Designing an antibody Fv against an XRE family transcriptional regulator

The target is an XRE family transcriptional regulator from Actinomycetes: MRRVREQHGVDRRQLADRIGRHISSIQRWEYGHKTPLLGTIGEIADALGVDYTELITRTDKAGGVE

The starting Fv, with VH and VL each numbered sequentially: VH: EVQLQQSGAELVRAGSSVKMSCKASGYTFTYYPMNWVKQRPGQGLEWIGYIFTDDGNTKYNEKFKGKTTLTVDKSSSTAYMQLRSLTSEDSAVYFCARRGPGGGGPGFAYWGQGTTLTVSS VL: DIQMTQTTSSLSASLGDRVTISCRASQDVVIFLNWYQQKPDGTVSLLIYYISNLASGVPSRFSGSGSGTDYSLTISNLEQEDIATYFCQQTGKSPRTFGGGTKLEIK

A model of the two together, with the target as the first chain:
Amino acid sequence: MRRVREQHGVDRRQLADRIGRHISSIQRWEYGHKTPLLGTIGEIADALGVDYTELITRTDKAGGVE
Amino acid sequence: EVQLQQSGAELVRAGSSVKMSCKASGYTFTYYPMNWVKQRPGQGLEWIGYIFTDDGNTKYNEKFKGKTTLTVDKSSSTAYMQLRSLTSEDSAVYFCARRGPGGGGPGFAYWGQGTTLTVSS
Amino acid sequence: DIQMTQTTSSLSASLGDRVTISCRASQDVVIFLNWYQQKPDGTVSLLIYYISNLASGVPSRFSGSGSGTDYSLTISNLEQEDIATYFCQQTGKSPRTFGGGTKLEIK
């Protein structure tokens, strides 16, 4: 997530605003303290202008919709 | 209440350009990208692209690159779509649409009323 | 591009019927499948997002289901206000694509 966000020139506050989340949520996801659900990954992808698959590694797959 | 108010119907000649607007109200304009969708008469819907209203960056469906230019005016909370080199294939209804709030996914929860474009020869 | 196919372009049903509208994707869309309603006056609204979640204000007689490449919208107990064209949409892969629509008429 951090690498893709930075590659697209989006800082954490800008991403937080675009998805309607607190900046601390972005930080917890990027530091690996919390894993977002697949639906949230879809919102982040929309907010970065990328396909959701660019945000998923083989070990980070989420299995639910929230 | 979120509202997307689009500009009125346009009748234009082939070869010209047109610029239509989508005025947003009831939310923080810069928090949500603005999507644009084309619907030809009796046809389905085509996604044109979207513009990030905070910084003006765009993402286009490749089919519409070269035809369309998306812009925003943050001071008036208004998104614009310009279509150039108009042909009869551009005659359609054009919608602006915004995704739902956080947790609601990337589905287009709010739609403008549509702007009808008729291109005459 | 992911092609979304609604093979039934129009459909007639009676008030009170249970109606199912199908949508097929050319690739697995995982959870990124939405449904829209377009009323005869041209007004478009979101019905369902992420396969099965009802959008705000949508009556519970609407439901969505499916997985992989095959998806359905179901309307139980059809009402007069449900006269509309229904579109599926995938948003998982750019460009975002819609099905061709299914026009629902009441007879």
């Amino acid at each position: 997530m951090r690498r893709v966000r930075e590659q697209h020139g989006v800082d954490r506050r800008q991403l937080a605003d675009r998805i309607g989340r607190h900046i601390s949520s972005i930080q917890r996801w990027e530091y690996g303290h919390k894993t977002p659900l697949l639906g949230t990954i879809g919102e982040i992808a929309d907010a970065l202008g990328v396909d959701y698959t660019e945000l998923i590694t083989r070990t980070d797959k989420a299995g639910g919709v929230e | 209440e979120v509202q997307l108010q689009q500009s009125g119907a346009e009748l234009v000649r082939a070869g010209s350009s047109v610029k239509m607007s989508c005025k947003a109200s009831g939310y923080t304009f810069t928090y949500y990208p603005m999507n644009w969708v084309k619907q030809r008469p009796g046809q389905g819907l085509e996604w044109i692209g979207y513009i990030f209203t905070d910084d003006g960056n765009t993402k286009y469906n490749e089919k519409f690159k070269g035809k369309t230019t998306l812009t925003v005016d943050k001071s008036s909370s208004t998104a614009y779509m310009q279509l150039r080199s108009l042909t009869s294939e551009d005659s359609a209804v054009y919608f602006c649409a915004r995704r739902g709030p956080g947790g609601g996914g990337p589905g287009f929860a709010y739609w403008g009323q549509g702007t009808t474009l008729t291109v005459s020869s | 591009d992911i092609q979304m196919t609604q093979t039934t372009s129009s459909l007639s049903a009676s008030l009170g019927d249970r109606v199912t509208i199908s949508c097929r994707a050319s690739q697995d869309v995982v959870i990124f499948l939405n449904w829209y309603q377009q009323k005869p006056d041209g007004t478009v609204s979101l019905l369902i997002y992420y396969i099965s979640n009802l959008a705000s204000g949508v009556p519970s007689r609407f439901s969505g289901s499916g997985s992989g490449t095959d998806y359905s919208l179901t309307i139980s107990n059809l009402e007069q206000e449900d006269i509309a064209t229904y579109f599926c949409q995938q948003t998982g892969k750019s460009p975002r694509t819609f099905g061709g629509g299914t026009k629902l008429e009441i007879k």

All structures and binding effects described here are computed predictions, and none has been measured.

Step 1. With asparagine in place of VH Arg99, the complex shows impaired predicted binding. This CDR-H3 arginine hydrogen bonds to the backbone of target Arg18 and forms a salt bridge with target Asp46. The shorter, neutral asparagine only grazes Asp46. The damage also spreads: VH Tyr50 and VH Pro106 stop packing against Asp46, and VH Gly105 loses its backbone hydrogen bond to target Glu43. The starting design remains the incumbent.

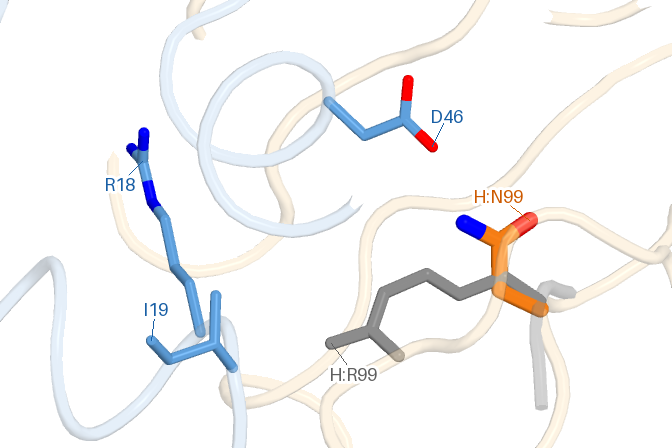
Asparagine in place of VH Arg99 beside target Arg18, Ile19 and Asp46, with the old side chain gray, the new one orange and target residues blue. Each close-up shows one of several predicted models, with close polar atoms joined by dashes; the discussion ignores those that don't recur across predictions.

Step 2. If the binder takes on histidine in place of VH Pro101, its engagement with the target will likely be about the same. Neither residue makes a lasting target contact from this spot in CDR-H3, which may be why such different side chains are interchangeable. Proline stays.

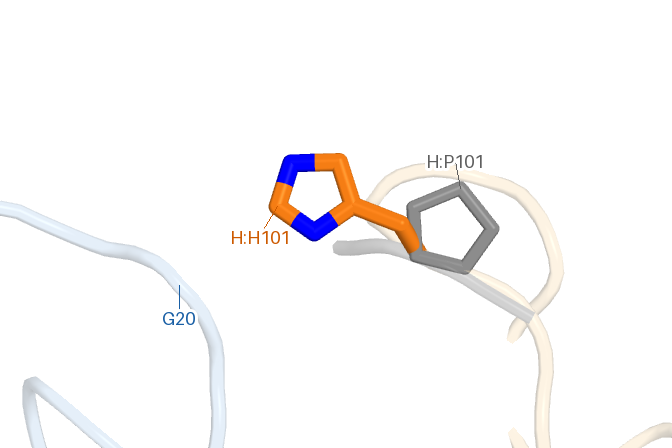
Histidine in place of VH Pro101, with target Gly20.

Step 3. Glutamine in place of VL Tyr50 seems largely inconsequential for the incumbent's predicted binding. The CDR-L2 tyrosine rests against target Gly39 and hydrogen bonds to its backbone, while glutamine hardly reaches it. Giving up those contacts at so little cost suggests that they carry little of the load. The change is not kept.

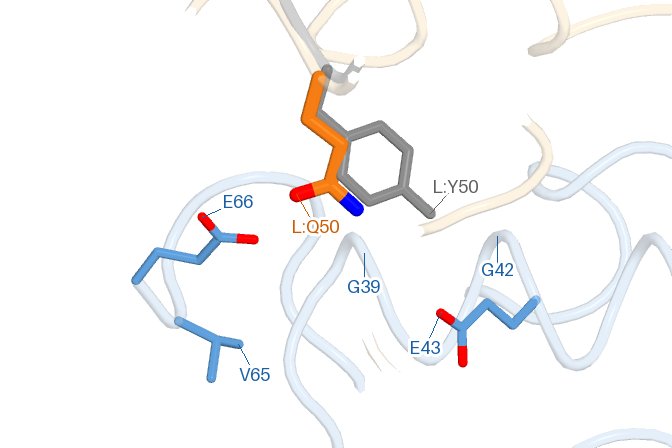
Glutamine in place of VL Tyr50, near target Gly39, Gly42 and Glu43.

Step 4. Incorporating isoleucine in place of VL Gly92 and tyrosine in place of VL Arg96 is predicted to reduce affinity sharply. In the incumbent's CDR-L3, the glycine brushes target Asp51 and Tyr52, and the arginine forms a salt bridge with target Asp46. The variant cannot be placed reliably on the target, so its contacts are unknown. Crowding at the glycine and loss of the charge pair are both plausible causes, but this step cannot separate them. Both changes are dropped.

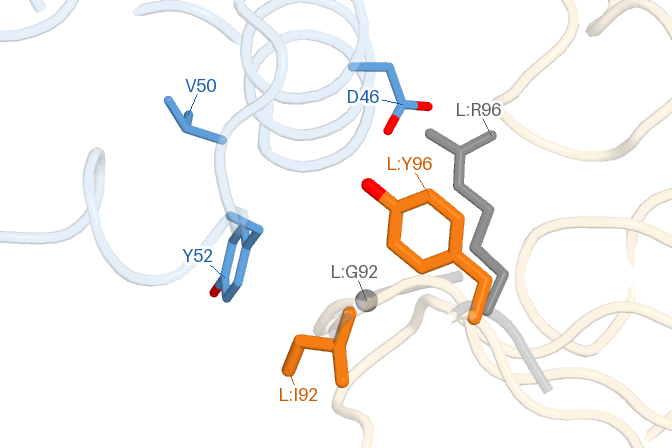
Isoleucine in place of VL Gly92 and tyrosine in place of VL Arg96, with target Asp46, Val50 and Tyr52.

Step 5. Serine in place of VH Pro33 is expected to leave the binder better able to bind the target. Either residue makes only glancing contact with target Asp46 from CDR-H1, and elsewhere VH Asp54 loses its hydrogen bond to target Gln14, so the contacts do not explain the gain. Releasing proline's backbone constraint might help the loop settle, though that is a guess. This variant becomes the incumbent.

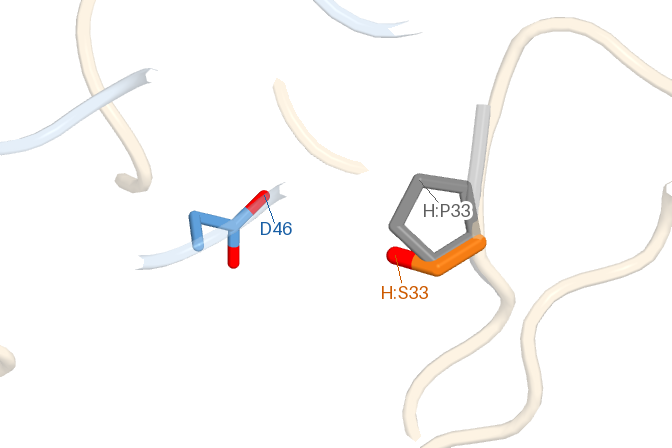
Serine in place of VH Pro33, with target Asp46.

Step 6. Introducing lysine in place of VL Ile31 is predicted to lower binding greatly. The CDR-L1 isoleucine packs against target Leu38, a natural pairing of aliphatic side chains. With lysine there is no dependable model of the complex. A likely reading is that this nonpolar patch offers nothing to compensate a charge pulled away from water. Isoleucine stays.

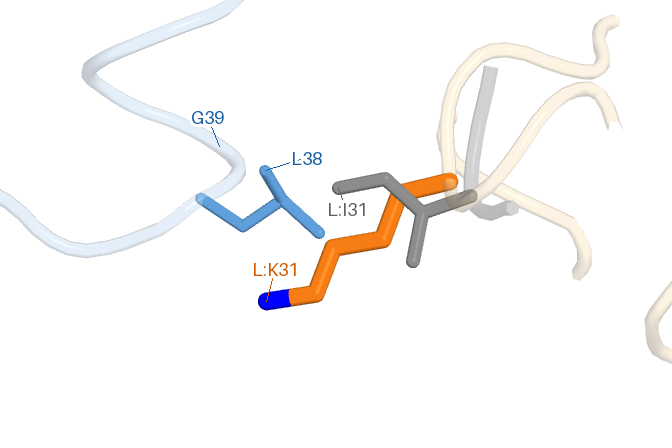
Lysine in place of VL Ile31, laid onto the earlier design's pose, with target Leu38 and Gly39.

Step 7. With glycine in place of VH Asp54, the complex shows severely impaired predicted binding. In the incumbent, this CDR-H2 aspartate forms a salt bridge with target Arg18, whereas the glycine variant has no trustworthy bound arrangement. The aspartate's hydrogen bond to target Gln14 is already gone after step 5, so the charge pair is probably what matters, although glycine may also loosen the loop. The incumbent stands.

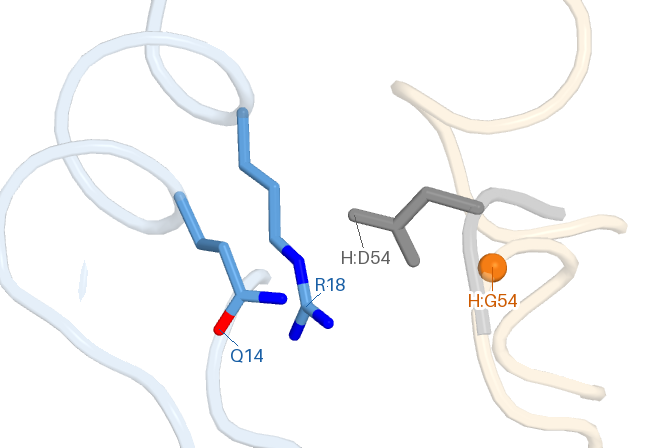
Glycine in place of VH Asp54, with target Gln14 and Arg18.

Step 8. If the binder takes on isoleucine in place of VL Ser94, its engagement is expected to be enhanced. This CDR-L3 position hydrogen bonds to target Asp51 through its own backbone, so the bond survives the swap. Isoleucine adds packing against target Gly49 and Val50, and VH Tyr50 now also meets Gly49. VH Arg99 loses its salt bridge with target Asp46, but the added nonpolar contact appears to outweigh that. The change joins VH Ser33 in the incumbent.

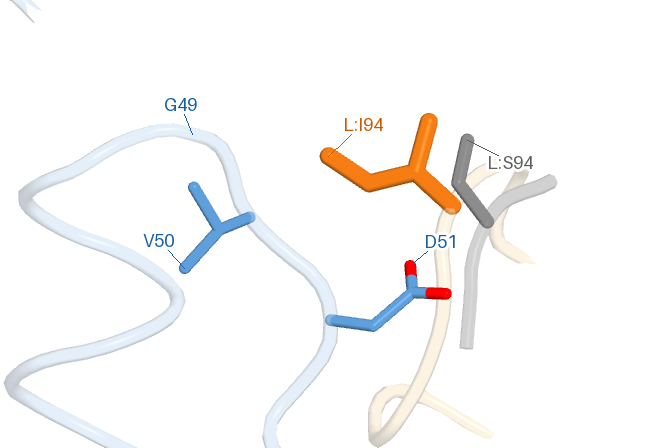
Isoleucine in place of VL Ser94, with target Gly49, Val50 and Asp51.

Step 9. Asparagine in place of VL Asp28 seems to make little difference to modelled binding. Both residues only skim target Tyr52 from CDR-L1. The swap removes a charge while keeping nearly the same shape, and at the rim of the interface that charge apparently does little. Aspartate is retained.

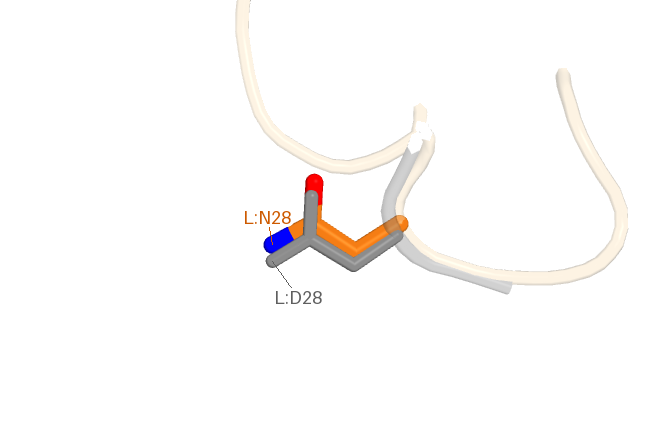
Asparagine in place of VL Asp28, with no target residue close enough to be drawn.

Step 10. Incorporating asparagine in place of VH Asp55 and isoleucine in place of VL Phe32 reduces computed affinity by a large margin. The CDR-H2 aspartate has a salt bridge with target Arg18 and a hydrogen bond to target Gln14, and the neutral amide scarcely meets either. In CDR-L1, the phenylalanine ring spans target Leu38, Gly42 and Tyr52, whereas the smaller isoleucine keeps only Gly42. VL Val30 also loses its packing against Tyr52. Either change could be responsible, and neither is carried forward.

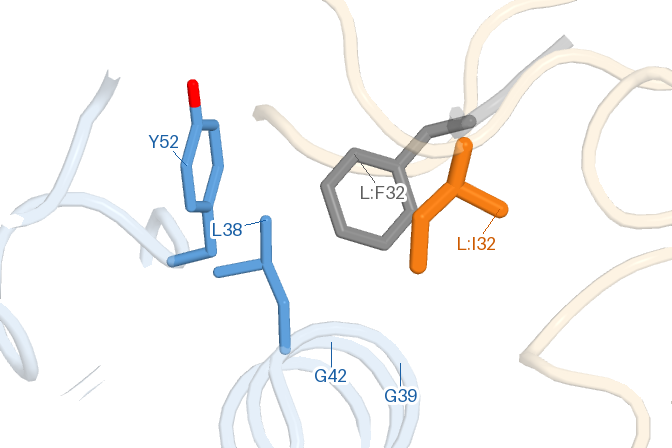
Isoleucine in place of VL Phe32, with target Leu38, Gly39, Gly42 and Tyr52.

Step 11. Glutamate in place of VH Phe52 is predicted to leave the binder far less able to bind the target. The CDR-H2 ring lies against target Arg18, Ala47 and Gly49, and no convincing complex emerges for the variant. An acid near Arg18 might look attractive, but VH Asp54 and VH Asp55 already pair with that arginine. Glutamate probably crowds like charges together while removing a broad nonpolar face. Phenylalanine stays.

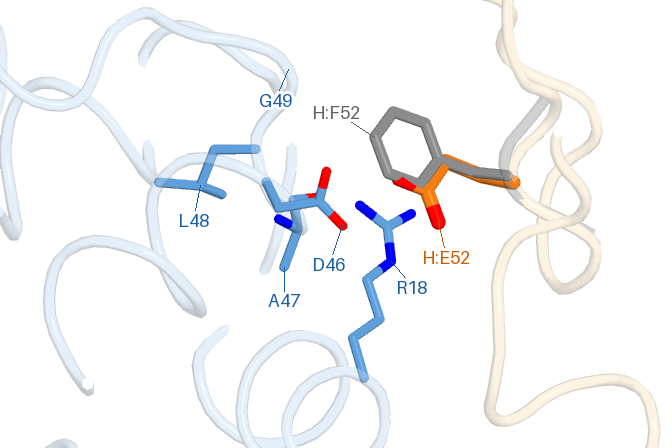
Glutamate in place of VH Phe52, near target Arg18, Ala47 and Gly49.

Step 12. Introducing aspartate in place of VL Gly92 is expected to lower binding steeply. In the current incumbent, this glycine makes a backbone-to-backbone hydrogen bond with target Tyr52. The variant's placement is too uncertain to read contacts from. Such a close approach of main chains may leave little room for a side chain, which would also fit the isoleucine in step 4. The change is rejected.

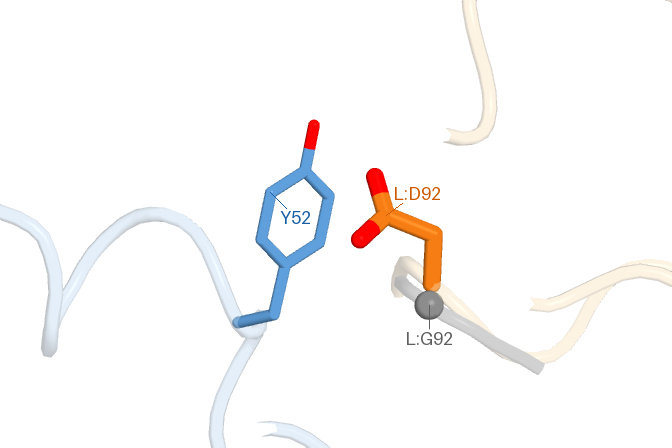
Aspartate in place of VL Gly92, laid onto the earlier design's pose, with target Tyr52.

Step 13. With threonine in place of VH Gly102 and alanine in place of VH Gly107, the complex shows improved predicted binding. Both positions are in CDR-H3. VH Gly102 only brushes target Ile19 and Glu43, while threonine, which offers both a hydroxyl and a methyl group, hydrogen bonds to the Ile19 backbone and packs against target Arg21. VH position 107 has no stable target contact before or after. Threonine supplies the visible new contacts, but alanine could help by stiffening the loop, so the credit belongs to the pair. Both enter the incumbent.

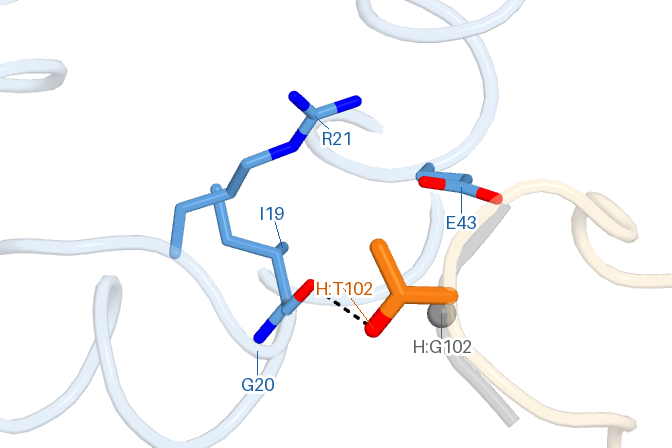
Threonine in place of VH Gly102, with target Ile19, Gly20, Arg21 and Glu43.

Step 14. Aspartate in place of VL Gly92, now placed in the updated incumbent, seems strongly unfavorable to predicted binding. This time the contacts can be read. The aspartate presses against target Tyr52, but the glycine's main-chain hydrogen bond is gone, and neighboring VL Lys93 no longer packs against Tyr52. That supports the idea that a side chain here holds CDR-L3 away from the target backbone. Glycine stays.

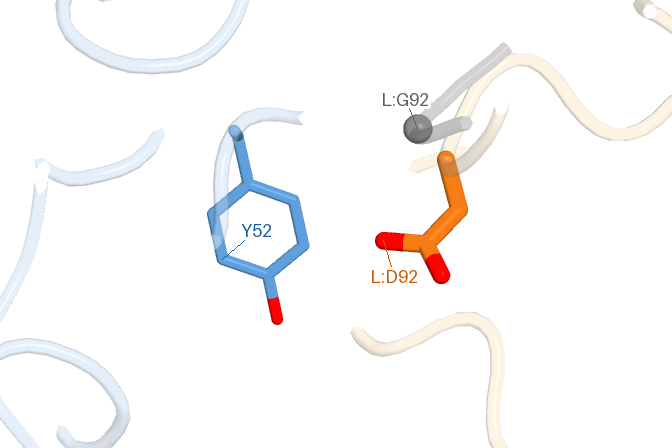
Aspartate in place of VL Gly92, with target Tyr52.

Step 15. Incorporating phenylalanine in place of VL Tyr50 is not expected to alter affinity appreciably. The ring still lies against target Gly39, but without the hydroxyl the hydrogen bond to that residue's backbone disappears. As in step 3, the bond seems dispensable, perhaps because water can satisfy the same groups. The incumbent keeps tyrosine.

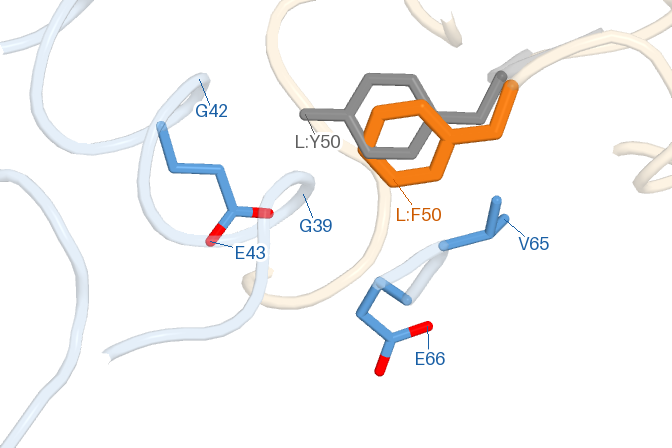
Phenylalanine in place of VL Tyr50, near target Gly39, Gly42 and Glu43.

Step 16. Leucine in place of VH Phe52 is predicted to leave the binder less able to bind the target. Leucine holds on to target Arg18 but gives up target Ala47 and Gly49. VH Tyr50 and VH Lys59 also stop packing against Gly49, although VH Tyr50 gains a hydrogen bond to its backbone. The setback is milder than with glutamate, suggesting that nonpolar character helps but that covering this patch takes the ring's breadth. The change is dropped.

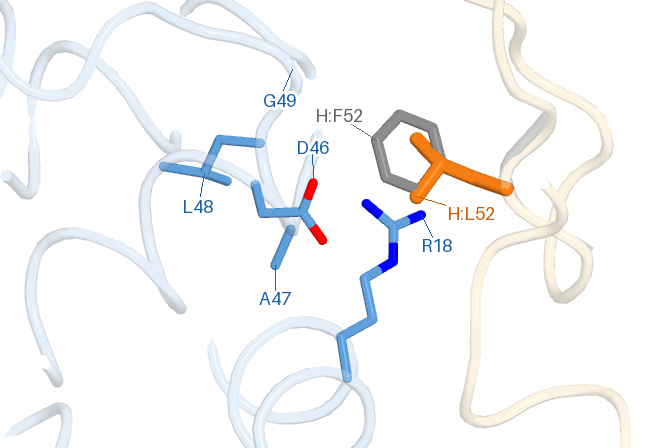
Leucine in place of VH Phe52, near target Arg18, Ala47 and Gly49.

Step 17. Introducing arginine in place of VH Tyr31 leaves computed binding essentially intact. The CDR-H1 tyrosine packs against target Asp17, and arginine trades that contact for a salt bridge. A charge pair has to pay for displacing water and ordering a flexible side chain, which may be why the trade comes out even. Tyrosine is retained.

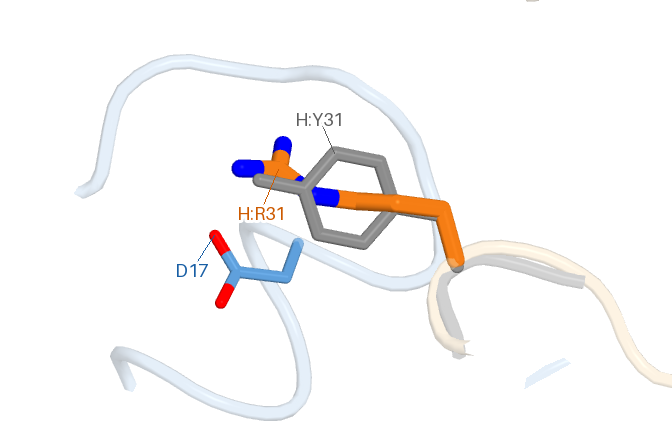
Arginine in place of VH Tyr31, with target Asp17.

Step 18. With histidine in place of VL Tyr50, the complex shows roughly unchanged predicted binding. The smaller ring makes only faint contact with target Gly39, losing both the tyrosine's packing and its hydrogen bond to the target backbone. Together with glutamine and phenylalanine, this points to a tolerant position. The incumbent stands.

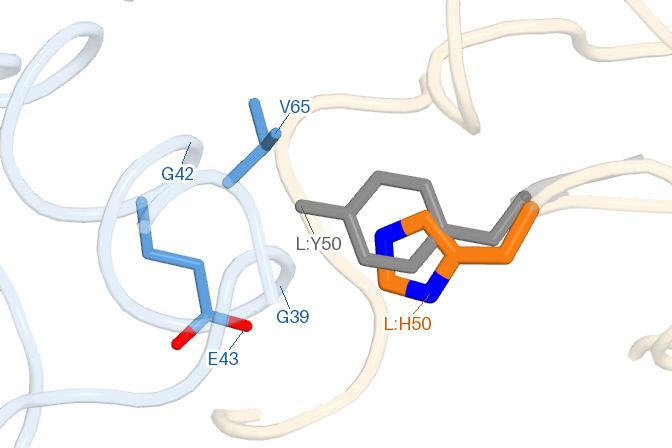
Histidine in place of VL Tyr50, near target Gly39, Gly42 and Glu43.

The best design overall is the incumbent from step 13, which carries VH Ser33, VH Thr102, VH Ala107 and VL Ile94. It is predicted to bind far better than the starting Fv, and its interface is modelled with confidence.

Its sequence is: VH: EVQLQQSGAELVRAGSSVKMSCKASGYTFTYYSMNWVKQRPGQGLEWIGYIFTDDGNTKYNEKFKGKTTLTVDKSSSTAYMQLRSLTSEDSAVYFCARRGPTGGGPAFAYWGQGTTLTVSS VL: DIQMTQTTSSLSASLGDRVTISCRASQDVVIFLNWYQQKPDGTVSLLIYYISNLASGVPSRFSGSGSGTDYSLTISNLEQEDIATYFCQQTGKIPRTFGGGTKLEIK

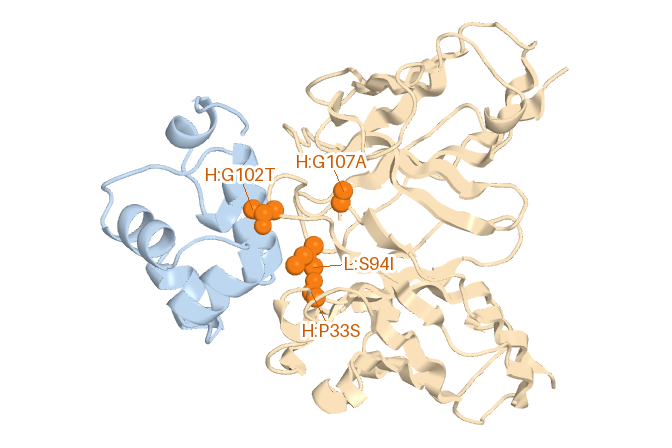
The whole final complex, with the target pale blue, the binder pale orange and the side chains that differ from the start as orange spheres.

So what does this target want from a binder? Around target Arg18, the predictions favor acids beside an aromatic ring: aspartate at VH 54, phenylalanine at VH 52 reaching across to target Ala47 and Gly49, and probably aspartate at VH 55. They also favor arginine at VH 99, which keeps its hydrogen bond to the Arg18 backbone even after its salt bridge is lost. Among the target's acids, Asp46 pairs with VL Arg96, and Glu43 takes hydrogen bonds from the backbone of VH Gly103 through Gly105.

Around target Leu38 and Tyr52, the predictions favor nonpolar VL Ile31 and VL Phe32, with glycine at VL 92 apparently letting the backbones meet. The case for VH Asp55, VL Phe32 and VL Arg96 is less direct, since each is changed only alongside another residue. The predicted gains come from a branched nonpolar side chain at VL 94 against target Gly49 and Val50, from VH Thr102 and VH Ala107 as a pair, and, for unclear reasons, from serine at VH 33.

The changes tried at VH 31, VH 101, VL 28 and VL 50 make little computed difference. What the predictions favor avoiding is a charge in the nonpolar contacts at VL 31 or VH 52, a smaller side chain at VH 52, removal of the charged side chains at VH 54 or VH 99, and added bulk at VL 92.